# Engineering a nanobody against a Marinobacter STAS domain protein

The target was a STAS domain-containing protein from Marinobacter.

Target sequence: MDGYGQGTGSGQEGGSVVTGQAQAQAVNAAGDSLPTFQLAPELLDRDVLALRKLGEGFLAEQGGSACRMDLAGIDRASSVLVSLMLCWKRQAEKQGAALEFTGVSDRLVDLARMGSVADYLGLVG

Starting nanobody: QVQLQESGGGLVQAGGSLRLSCAVSGIISSLDNAYWYRQAPGKQRELVAIIFDSGETEYADSAKGRFTISRDNTKNTVYLQMDNLKPEDTAVYYCNADDSDGDYWGQGTQVTVSS

Here is the predicted structure of the unmutated complex.
């Protein structure tokens, strides 16, 4: 299972958590925080293109800097989410940025393993 | 338990139309969303269209205005109507669906658009 979807998105809503939003933090080498995009779970059932574009916009703002996408709160595993993660990982690589996914459920890791992309996505096995 | 099977692919001339079907069978707890993907030779599989549980739809830019995803719950079938086909639409088309229990794929159907 490979060759997932691709897309573009952007958005930065500091006070709103209803949609996907970019959170940027300057943190020390202790790894307390990296710029982090919080995925809005409801967009997976309402507007996948918007979610894709928000993640892509977040990545574009980081340039070559390390950053993180947090999937905490996403209760389901679906191939469209793996497809979005692949799209974002590929964009990060083109920019020279290290992208880390956090808050990834065991079921989503299992789905990524079945598609042979878990290692590429950096999902701990 | 849930099984998806695509049909309706084939050879069509540019400007023509095809309707793909994705028959859903087996024990179904209630599918949430359904999707069509495609994969051209040497390319990565890409999302083409979504129909959400709400009935709302979403399309990749390459499909907007030409393709229509729909669902018929009485036949347990998801469709992709493809109009004004172009040679770059040539690919294997895959049906995908998910529910709270799993994520399911069909085996794919070949669409070939001749110039």
């Amino acid at each position: 299972m490979d060759g997932y979807g691709q897309g573009t998105g952007s958005g930065q809503e500091g006070g709103s958590v209803v949609t996907g939003q970019a959170q940027a933090q300057a943190v020390n080498a202790a790894g307390d925080s990296l710029p982090t995009f919080q995925l809005a779970p409801e967009l997976l059932d309402r507007d996948v293109l918007a979610l894709r574009k928000l993640g892509e916009g977040f990545l574009a703002e980081q340039g070559g800097s390390a950053c993180r996408m947090d999937l905490a709160g996403i209760d389901r595993a679906s191939s469209v989410l793996v497809s979005l993660m692949l799209c974002w990982k590929r964009q990060a690589e083109k920019q020279g940025a290290a992208l880390e996914f956090t808050g990834v459920s065991d079921r989503l890791v299992d789905l990524a393993r079945m598609g042979s992309v878990a290692d590429y996505l950096g999902l701990v096995g | 338990q849930v099984q998806l099977q695509e049909s309706g692919g084939g050879l069509v001339q540019a400007g023509g139309s095809l309707r793909l079907s994705c028959a859903v069978s087996g024990i179904i707890s209630s599918l949430d969303n359904a999707y069509w993907y495609r994969q051209a030779p040497g390319k990565q599989r890409e999302l083409v269209a979504i129909i959400f549980d709400s009935g709302e739809t979403e399309y990749a830019d390459s499909a907007k205005g030409r393709f229509t995803i729909s669902r018929d719950n009485t036949k347990n079938t998801v469709y992709l109507q493809m109009d004004n086909l172009k040679p770059e639409d040539t690919a294997v088309y895959y049906c995908n669906a998910d529910d709270s229990d799993g994520d399911y794929w069909g085996q794919g159907t070949q669409v070939t658009v001749s110039s």

All structures and effects on binding described here were computed, not measured.

## CDR1 and its neighbouring loops

The first variant carried D32G in CDR1 (numbering is sequential along each chain), and predicted affinity rose. Binder Asp32 had only grazed target Arg76, and glycine made no lasting contact. Elsewhere, binder Asp98 exchanged its salt bridge to target Arg76 and its packing against Ser78 for a hydrogen bond to that serine. Binder Asp103 gained contact with target Ala77, while binder Gln44 stopped resting against target Arg90. Removing the side chain may have let the loops settle more favorably. This variant became the reference, the design on which further mutations were made and against which they were judged.

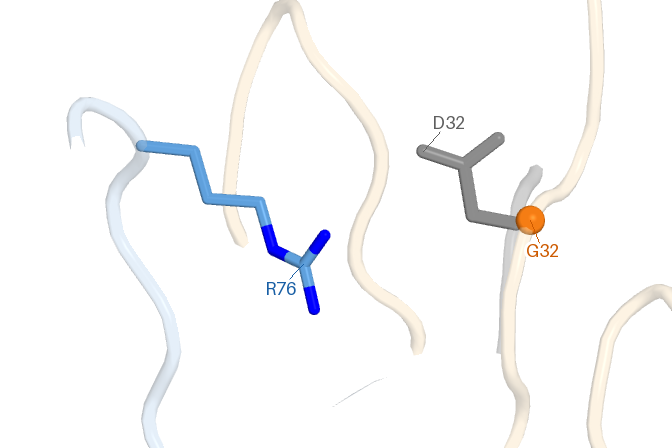
D32G beside target Arg76, with the old side chain in gray, the new residue in orange and the target in blue. Each close-up shows one of several predicted models, with close polar atoms joined by dashes; the text counts only contacts that most of the models share.

With F52Y/D101Q, predicted binding was reduced. Phe52 in CDR2 had lain across target residues Asp45 to Val48, and the backbone of Asp101 in CDR3 had hydrogen-bonded to target Arg107. The nanobody now docked differently, with Tyr52 against target Ala77 and Gln101 lacking a stable partner. Either mutation could have caused the move, and neither was kept.

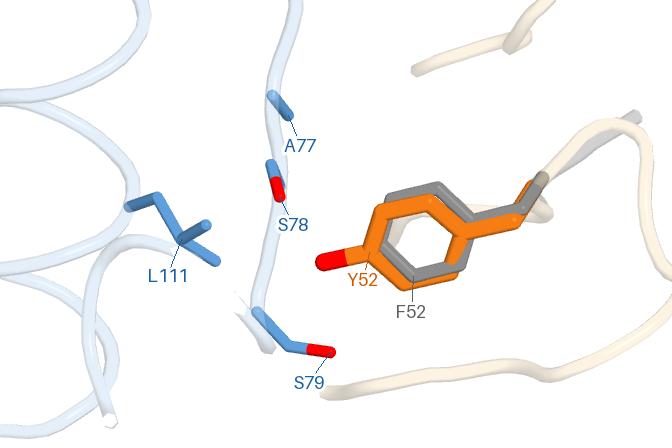
F52Y with target Ala77, Ser78, Ser79 and Leu111, the reference overlaid on the new docking.

The CDR3 mutation D99Y was predicted to be damaging. Binder Asp99 had merely brushed target Arg76 and Ala77, yet the tyrosine variant adopted another orientation in which the ring found no consistent contact. The loss of such light contacts does not readily explain the result.

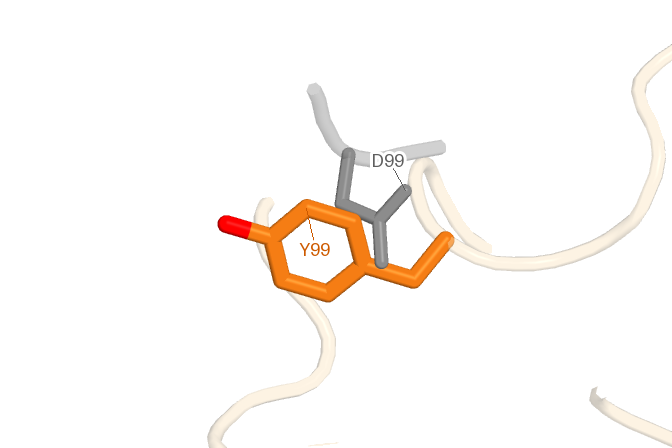
D99Y with the reference overlaid on the new docking and no target residue near enough to draw.

Predicted affinity fell sharply for Y35F/F52E. Binder Tyr35, in CDR1, had rested on target Val80. In the rearranged complex, Phe35 met target Ala77 and Arg107, while binder Glu52 lay against target Ser78 and hydrogen-bonded to Ser79. A carboxylate would plausibly be unwelcome at the old Phe52 site, beside target Asp45 and Asp47, but its effect could not be separated from the loss of the tyrosine hydroxyl.

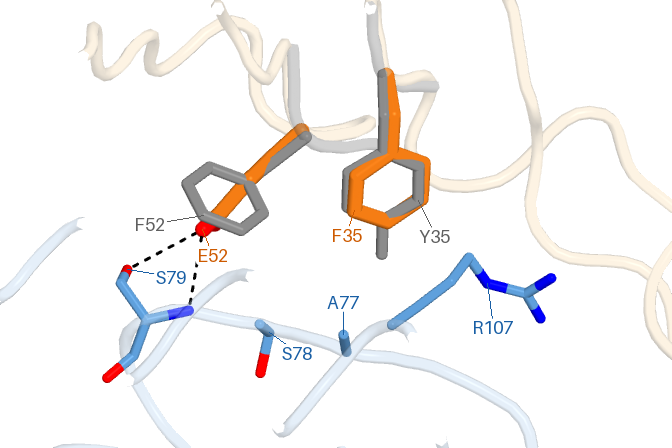
Y35F/F52E with target Ala77, Ser78, Ser79 and Arg107, the reference overlaid on the new docking.

## The target surfaces around Val48 and Ser79

The N33R/E58Y variant was predicted to bind far more weakly. In the reference, Asn33 of CDR1 hydrogen-bonded to target Asp45. Glu58 of CDR2 lay along target Asp47, Val48 and Leu49 and hydrogen-bonded to the backbone of Val48 and Leu49. Backbone amides near the start of a helix are good partners for a carboxylate, which may offset the repulsion from target Asp47. No reliable complex emerged for the variant, so the new side chains could not be assessed individually.

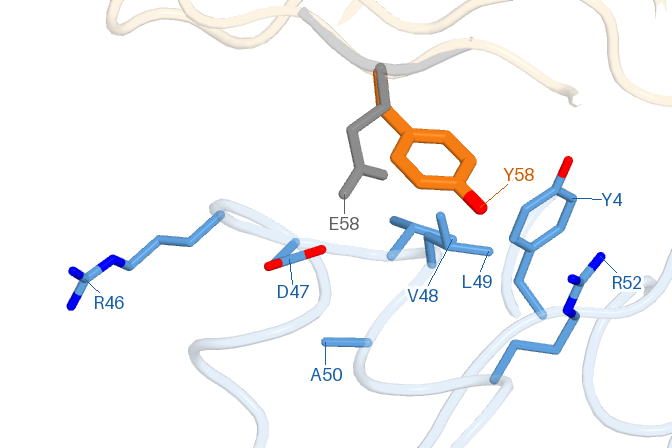
E58Y superimposed on the reference complex, near target Arg46, Asp47, Val48 and Leu49.

For F52L/D103S, predicted binding was greatly reduced. Asp103 in CDR3 had fitted against target Ala77, Ser78, Ser79 and Leu111, hydrogen-bonding to both the backbone and the side chain of Ser79. Serine is shorter and uncharged, and leucine lacks the flat face of binder Phe52. Both contact patches may therefore have suffered, although the variant could not be placed on the target with confidence.

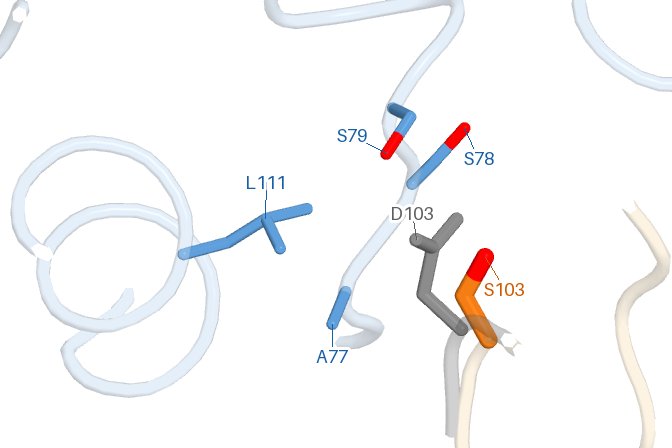
D103S superimposed on the reference complex, with target Ala77, Ser78, Ser79 and Leu111.

Combining E58I/D103L made predicted affinity fall steeply. Each mutation replaced a carboxylate that bonded to the target backbone with a hydrocarbon side chain unable to accept hydrogen bonds. The docking became uncertain. Although target Val48, Leu49 and Leu111 offered nonpolar surface, hydrophobicity apparently could not substitute for the polar contacts at both sites together.

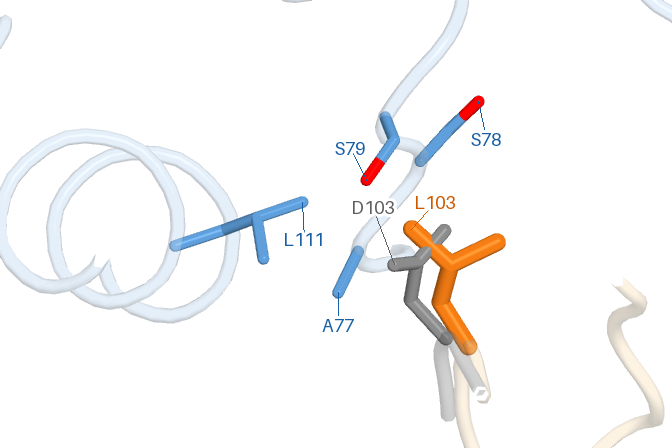
D103L from the paired mutations, superimposed on the reference complex beside target Ala77 to Ser79 and Leu111.

D99F/D103G was predicted to be severely damaging. Binder Phe99 found no steady partner, and Gly103 replaced the aspartate's network with a main-chain hydrogen bond to the backbone of target Ala77. The nanobody shifted, bringing its Tyr35 against target Ser79 and Ser83 and into a hydrogen bond with the Val80 backbone. Meanwhile, binder Asn33 and Phe52 lost their contacts with target Asp45, and binder Ile50 left target Val48. Changes in CDR3 had thus reached the contacts of both other loops.

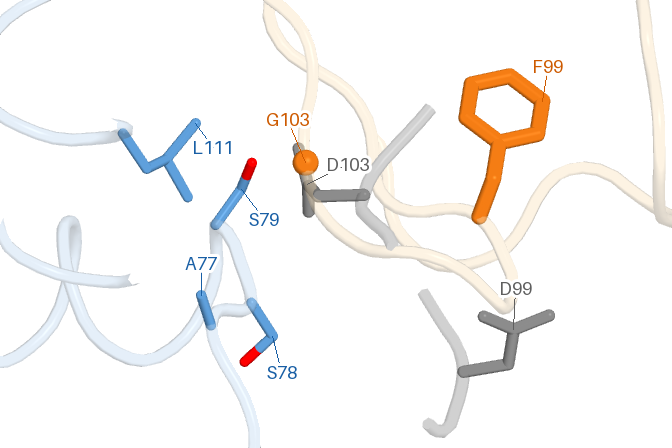
D99F/D103G with target Ala77, Ser78, Ser79 and Leu111.

With S100Y in CDR3, the nanobody was predicted to bind much more weakly. Binder Ser100 had hydrogen-bonded to target Arg107 through its main chain, which tyrosine could in principle also do. Instead the docking changed, and Tyr100 made no persistent contact. A bulky ring may be hard to accommodate in the loop shape that presents this backbone.

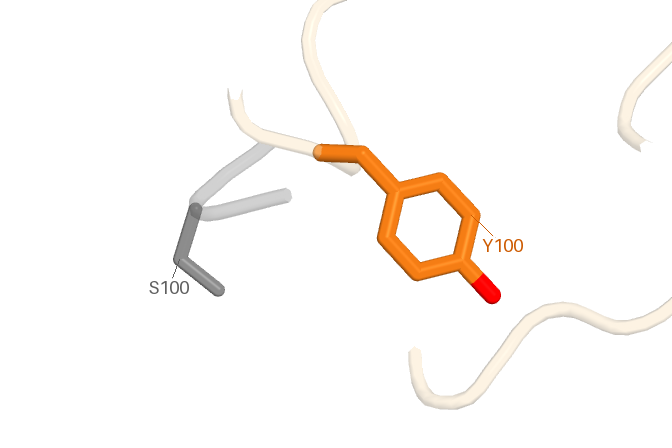
S100Y with the reference overlaid on the new docking and no target residue within drawing range.

The pair I50F/N96R produced a large fall in predicted affinity. Ile50 in CDR2 had made a nonpolar contact with target Val48, whereas Asn96 in CDR3 had scarcely reached target Ser79. Both replacements were larger and might have crowded the interface, but no dependable complex was obtained to show this.

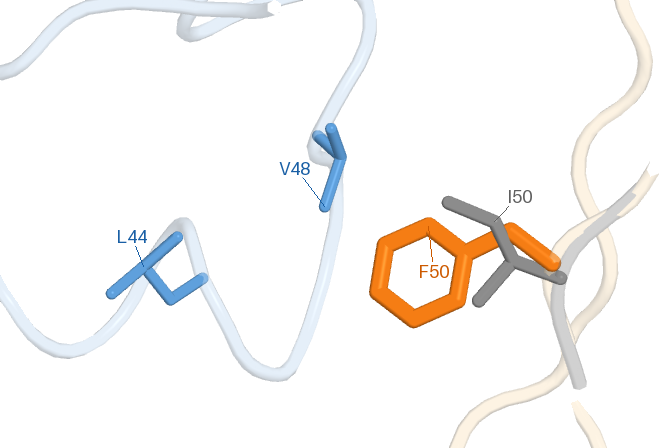
I50F superimposed on the reference complex, with target Leu44 and Val48.

## Side chains of CDR2 and CDR3

Predicted binding was strongly reduced by F52P. The binder's phenyl ring had covered target Asp45 to Val48, while proline made no stable contact in a differently arranged complex. Proline both removes the aromatic surface and constrains the backbone, and either effect could have unsettled CDR2.

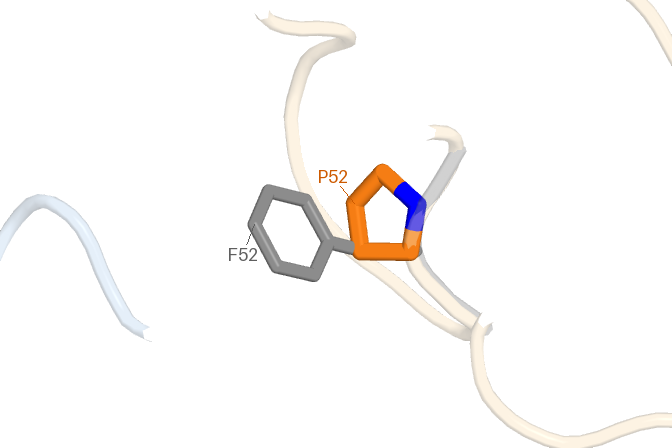
F52P with the reference overlaid on the new docking and no target residue close enough to show.

D103E was predicted to be highly damaging. The mutation preserved the charge and added just one methylene group, yet the contacts around target Ser79 were lost. In the new orientation, binder Glu103 sat near the like charge of target Asp106. Negative charge alone was therefore insufficient, and the hydrogen bonds to Ser79 probably depended on the exact reach of aspartate.

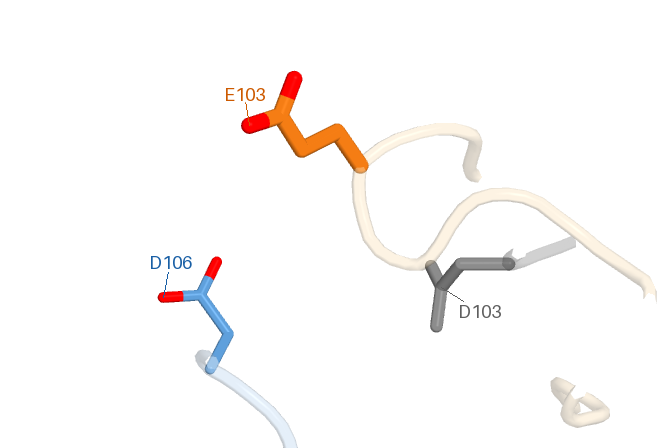
D103E with target Asp106, the reference overlaid on the new docking.

When D103L was made alone, predicted affinity again fell sharply. Leucine resembles aspartate in length and branching but cannot reproduce its hydrogen bonds to target Ser79, and no convincing docking was found. Taken with the glutamate variant, this suggested that the site required both the shape and the polarity of aspartate.

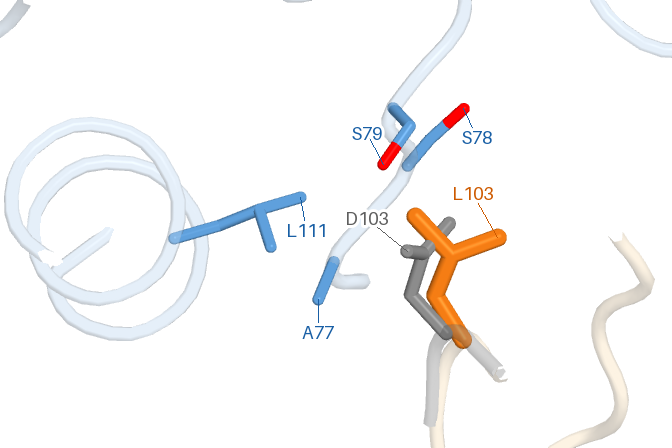
D103L alone, superimposed on the reference complex with target Ala77, Ser78, Ser79 and Leu111.

The E58A/D99R variant was predicted to bind far more weakly. Alanine at binder position 58 removed the like charge beside target Asp47, but also the group that bonded to the backbone of Val48 and Leu49. Arginine at binder position 99 introduced a positive charge where aspartate had been close to target Arg76. Either change could have been costly, and the modelled complex was too uncertain to distinguish them.

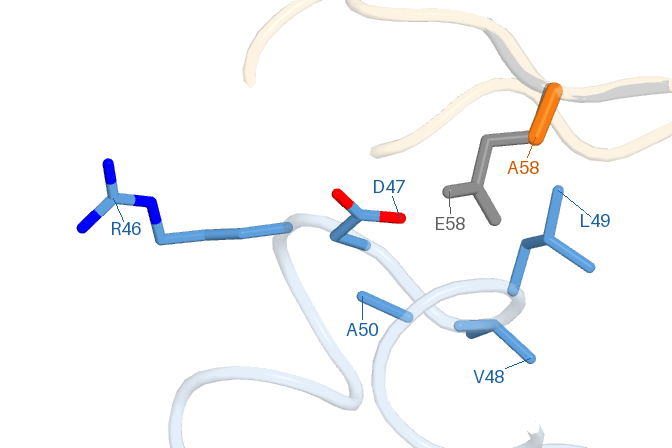
E58A superimposed on the reference complex, with target Arg46 to Ala50.

On its own, F52Y reduced predicted binding. As in F52Y/D101Q, the nanobody reoriented and its ring moved from target Asp45 to Val48 over to Ala77. The added hydroxyl was thus enough to cause that move without D101Q, perhaps because the original site offered it too little room or no suitable partner.

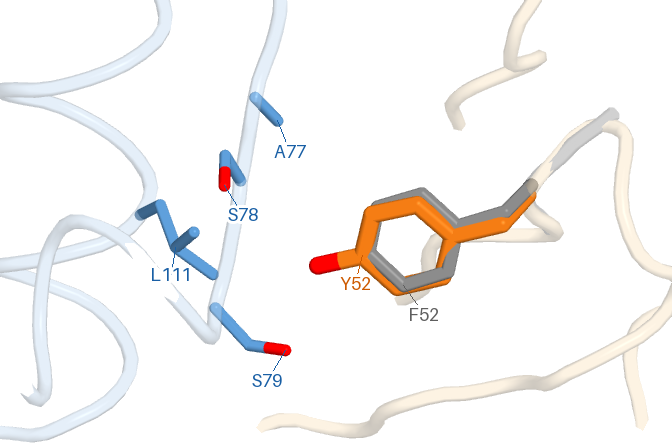
F52Y alone with target Ala77 to Ser79 and Leu111, the reference overlaid on the new docking.

## Contacts near target Arg76, Arg107 and Asp47

After D98V in CDR3, predicted affinity fell steeply. Binder Asp98 had hydrogen-bonded to target Ser78, which the valine side chain cannot do, and the variant had no well-defined placement. The lost bond was a likely cause, though a beta-branched residue might also have altered the loop.

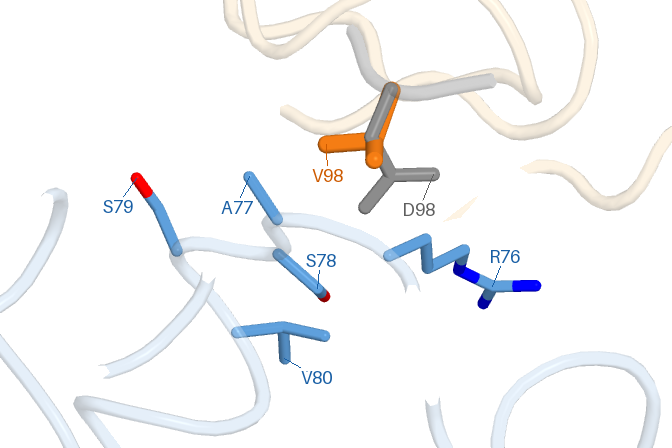
D98V superimposed on the reference complex, with target Arg76 to Val80.

With D99N/S100Q, the nanobody was predicted to bind more tightly. Binder Asn99 still skimmed target Arg76, though no longer Ala77, and binder Gln100 retained the main-chain hydrogen bond to target Arg107. These nearly unchanged contacts did not explain the gain, and neither mutation could be credited alone. Both were carried forward with D32G as the new reference.

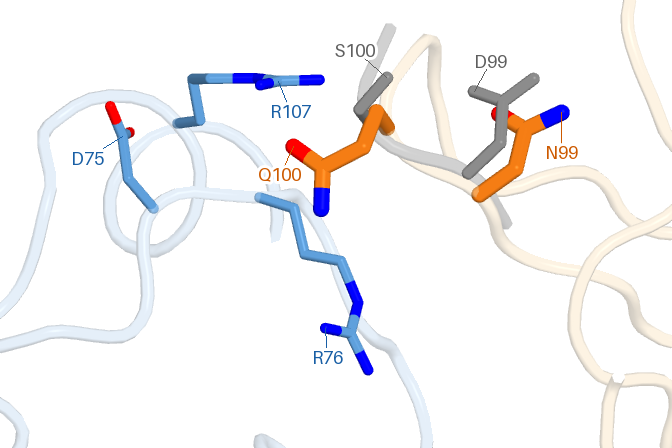
D99N/S100Q with target Asp75, Arg76 and Arg107.

Against this reference, E58D/D103E was predicted to be very damaging. Both charges were conserved, but one side chain was shortened and the other lengthened. Their bonds to the target backbone gave way to another arrangement, with binder Asp58 against target Met114 and binder Glu103 in a salt bridge with target Arg107. That ion pair evidently did not compensate. Because D103E had already been damaging alone, the contribution of E58D remained unknown.

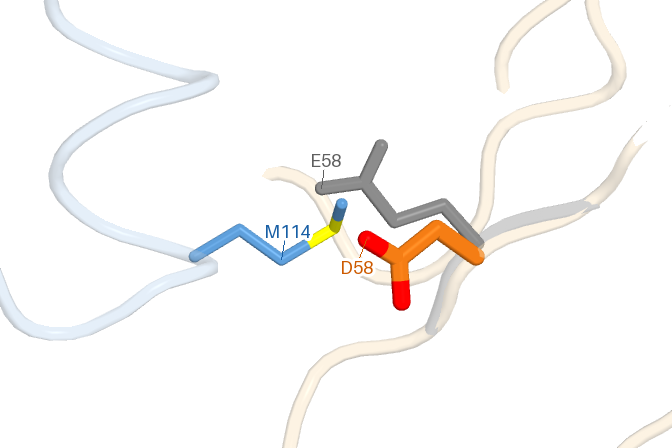
E58D with target Met114, the reference overlaid on the new docking.

For F52K, predicted binding was greatly reduced. Lysine might seem a match for target Asp45 and Asp47, but the variant gave no trustworthy complex. Binder Phe52 had spread across these residues as well as target Arg46 and Val48, so this surface appeared to favor a flat, nonpolar ring over a flexible, complementary charge.

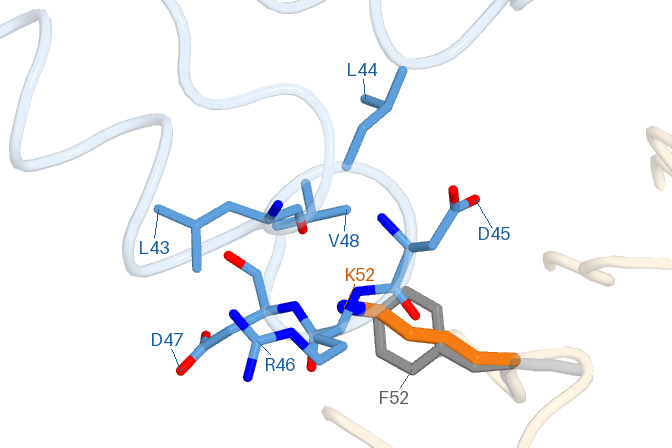
F52K superimposed on the reference complex, with target Leu43 to Val48.

## The interface as a whole

The best design carried D32G/D99N/S100Q. It was predicted to bind much more tightly than the starting nanobody, and its interface was modelled with confidence.

Final nanobody: QVQLQESGGGLVQAGGSLRLSCAVSGIISSLGNAYWYRQAPGKQRELVAIIFDSGETEYADSAKGRFTISRDNTKNTVYLQMDNLKPEDTAVYYCNADNQDGDYWGQGTQVTVSS

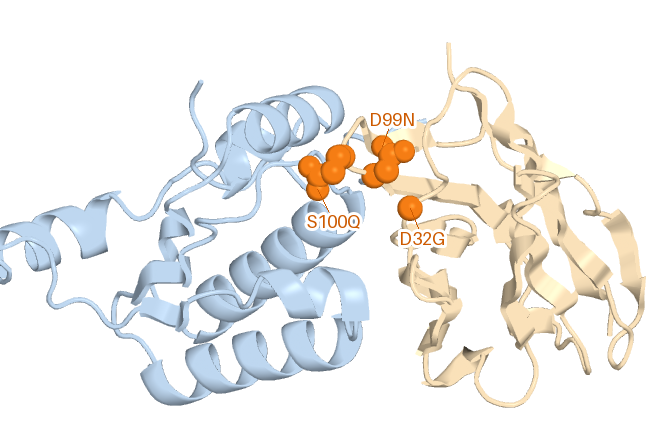
The final complex, with the target in pale blue, the binder in pale orange and the D32G/D99N/S100Q changes as orange spheres.

The predictions favor a binder that holds two patches of this target together. At target Asp45 to Leu49, they favor phenylalanine at binder position 52, where tyrosine, proline and lysine each lowered predicted affinity. Around it, binder Asn33 supplies a hydrogen bond, Ile50 an aliphatic contact and Glu58 a carboxylate that reaches the target backbone. These supporting positions were changed only in paired mutations, so their individual requirements are less certain.

At target Ala77 to Val80 and Leu111, the predictions favor aspartate at binder positions 98 and 103, hydrogen-bonded to target Ser78 and Ser79 respectively. Aromatic binder residues complete this patch, with Tyr35 on target Val80 and the unvaried framework Trp105 on target Ser79. At the margin, the favored binder combination is Gly32, Asn99 and Gln100, with the backbone of position 100 bonded to target Arg107.

The predictions argue against bulky rings at binder positions 99 and 100, hydrophobic replacements for the hydrogen-bonding carboxylates, and choices based on charge alone. At binder positions 52 and 103, even an extra hydroxyl or methylene group, respectively, was enough to reduce predicted binding.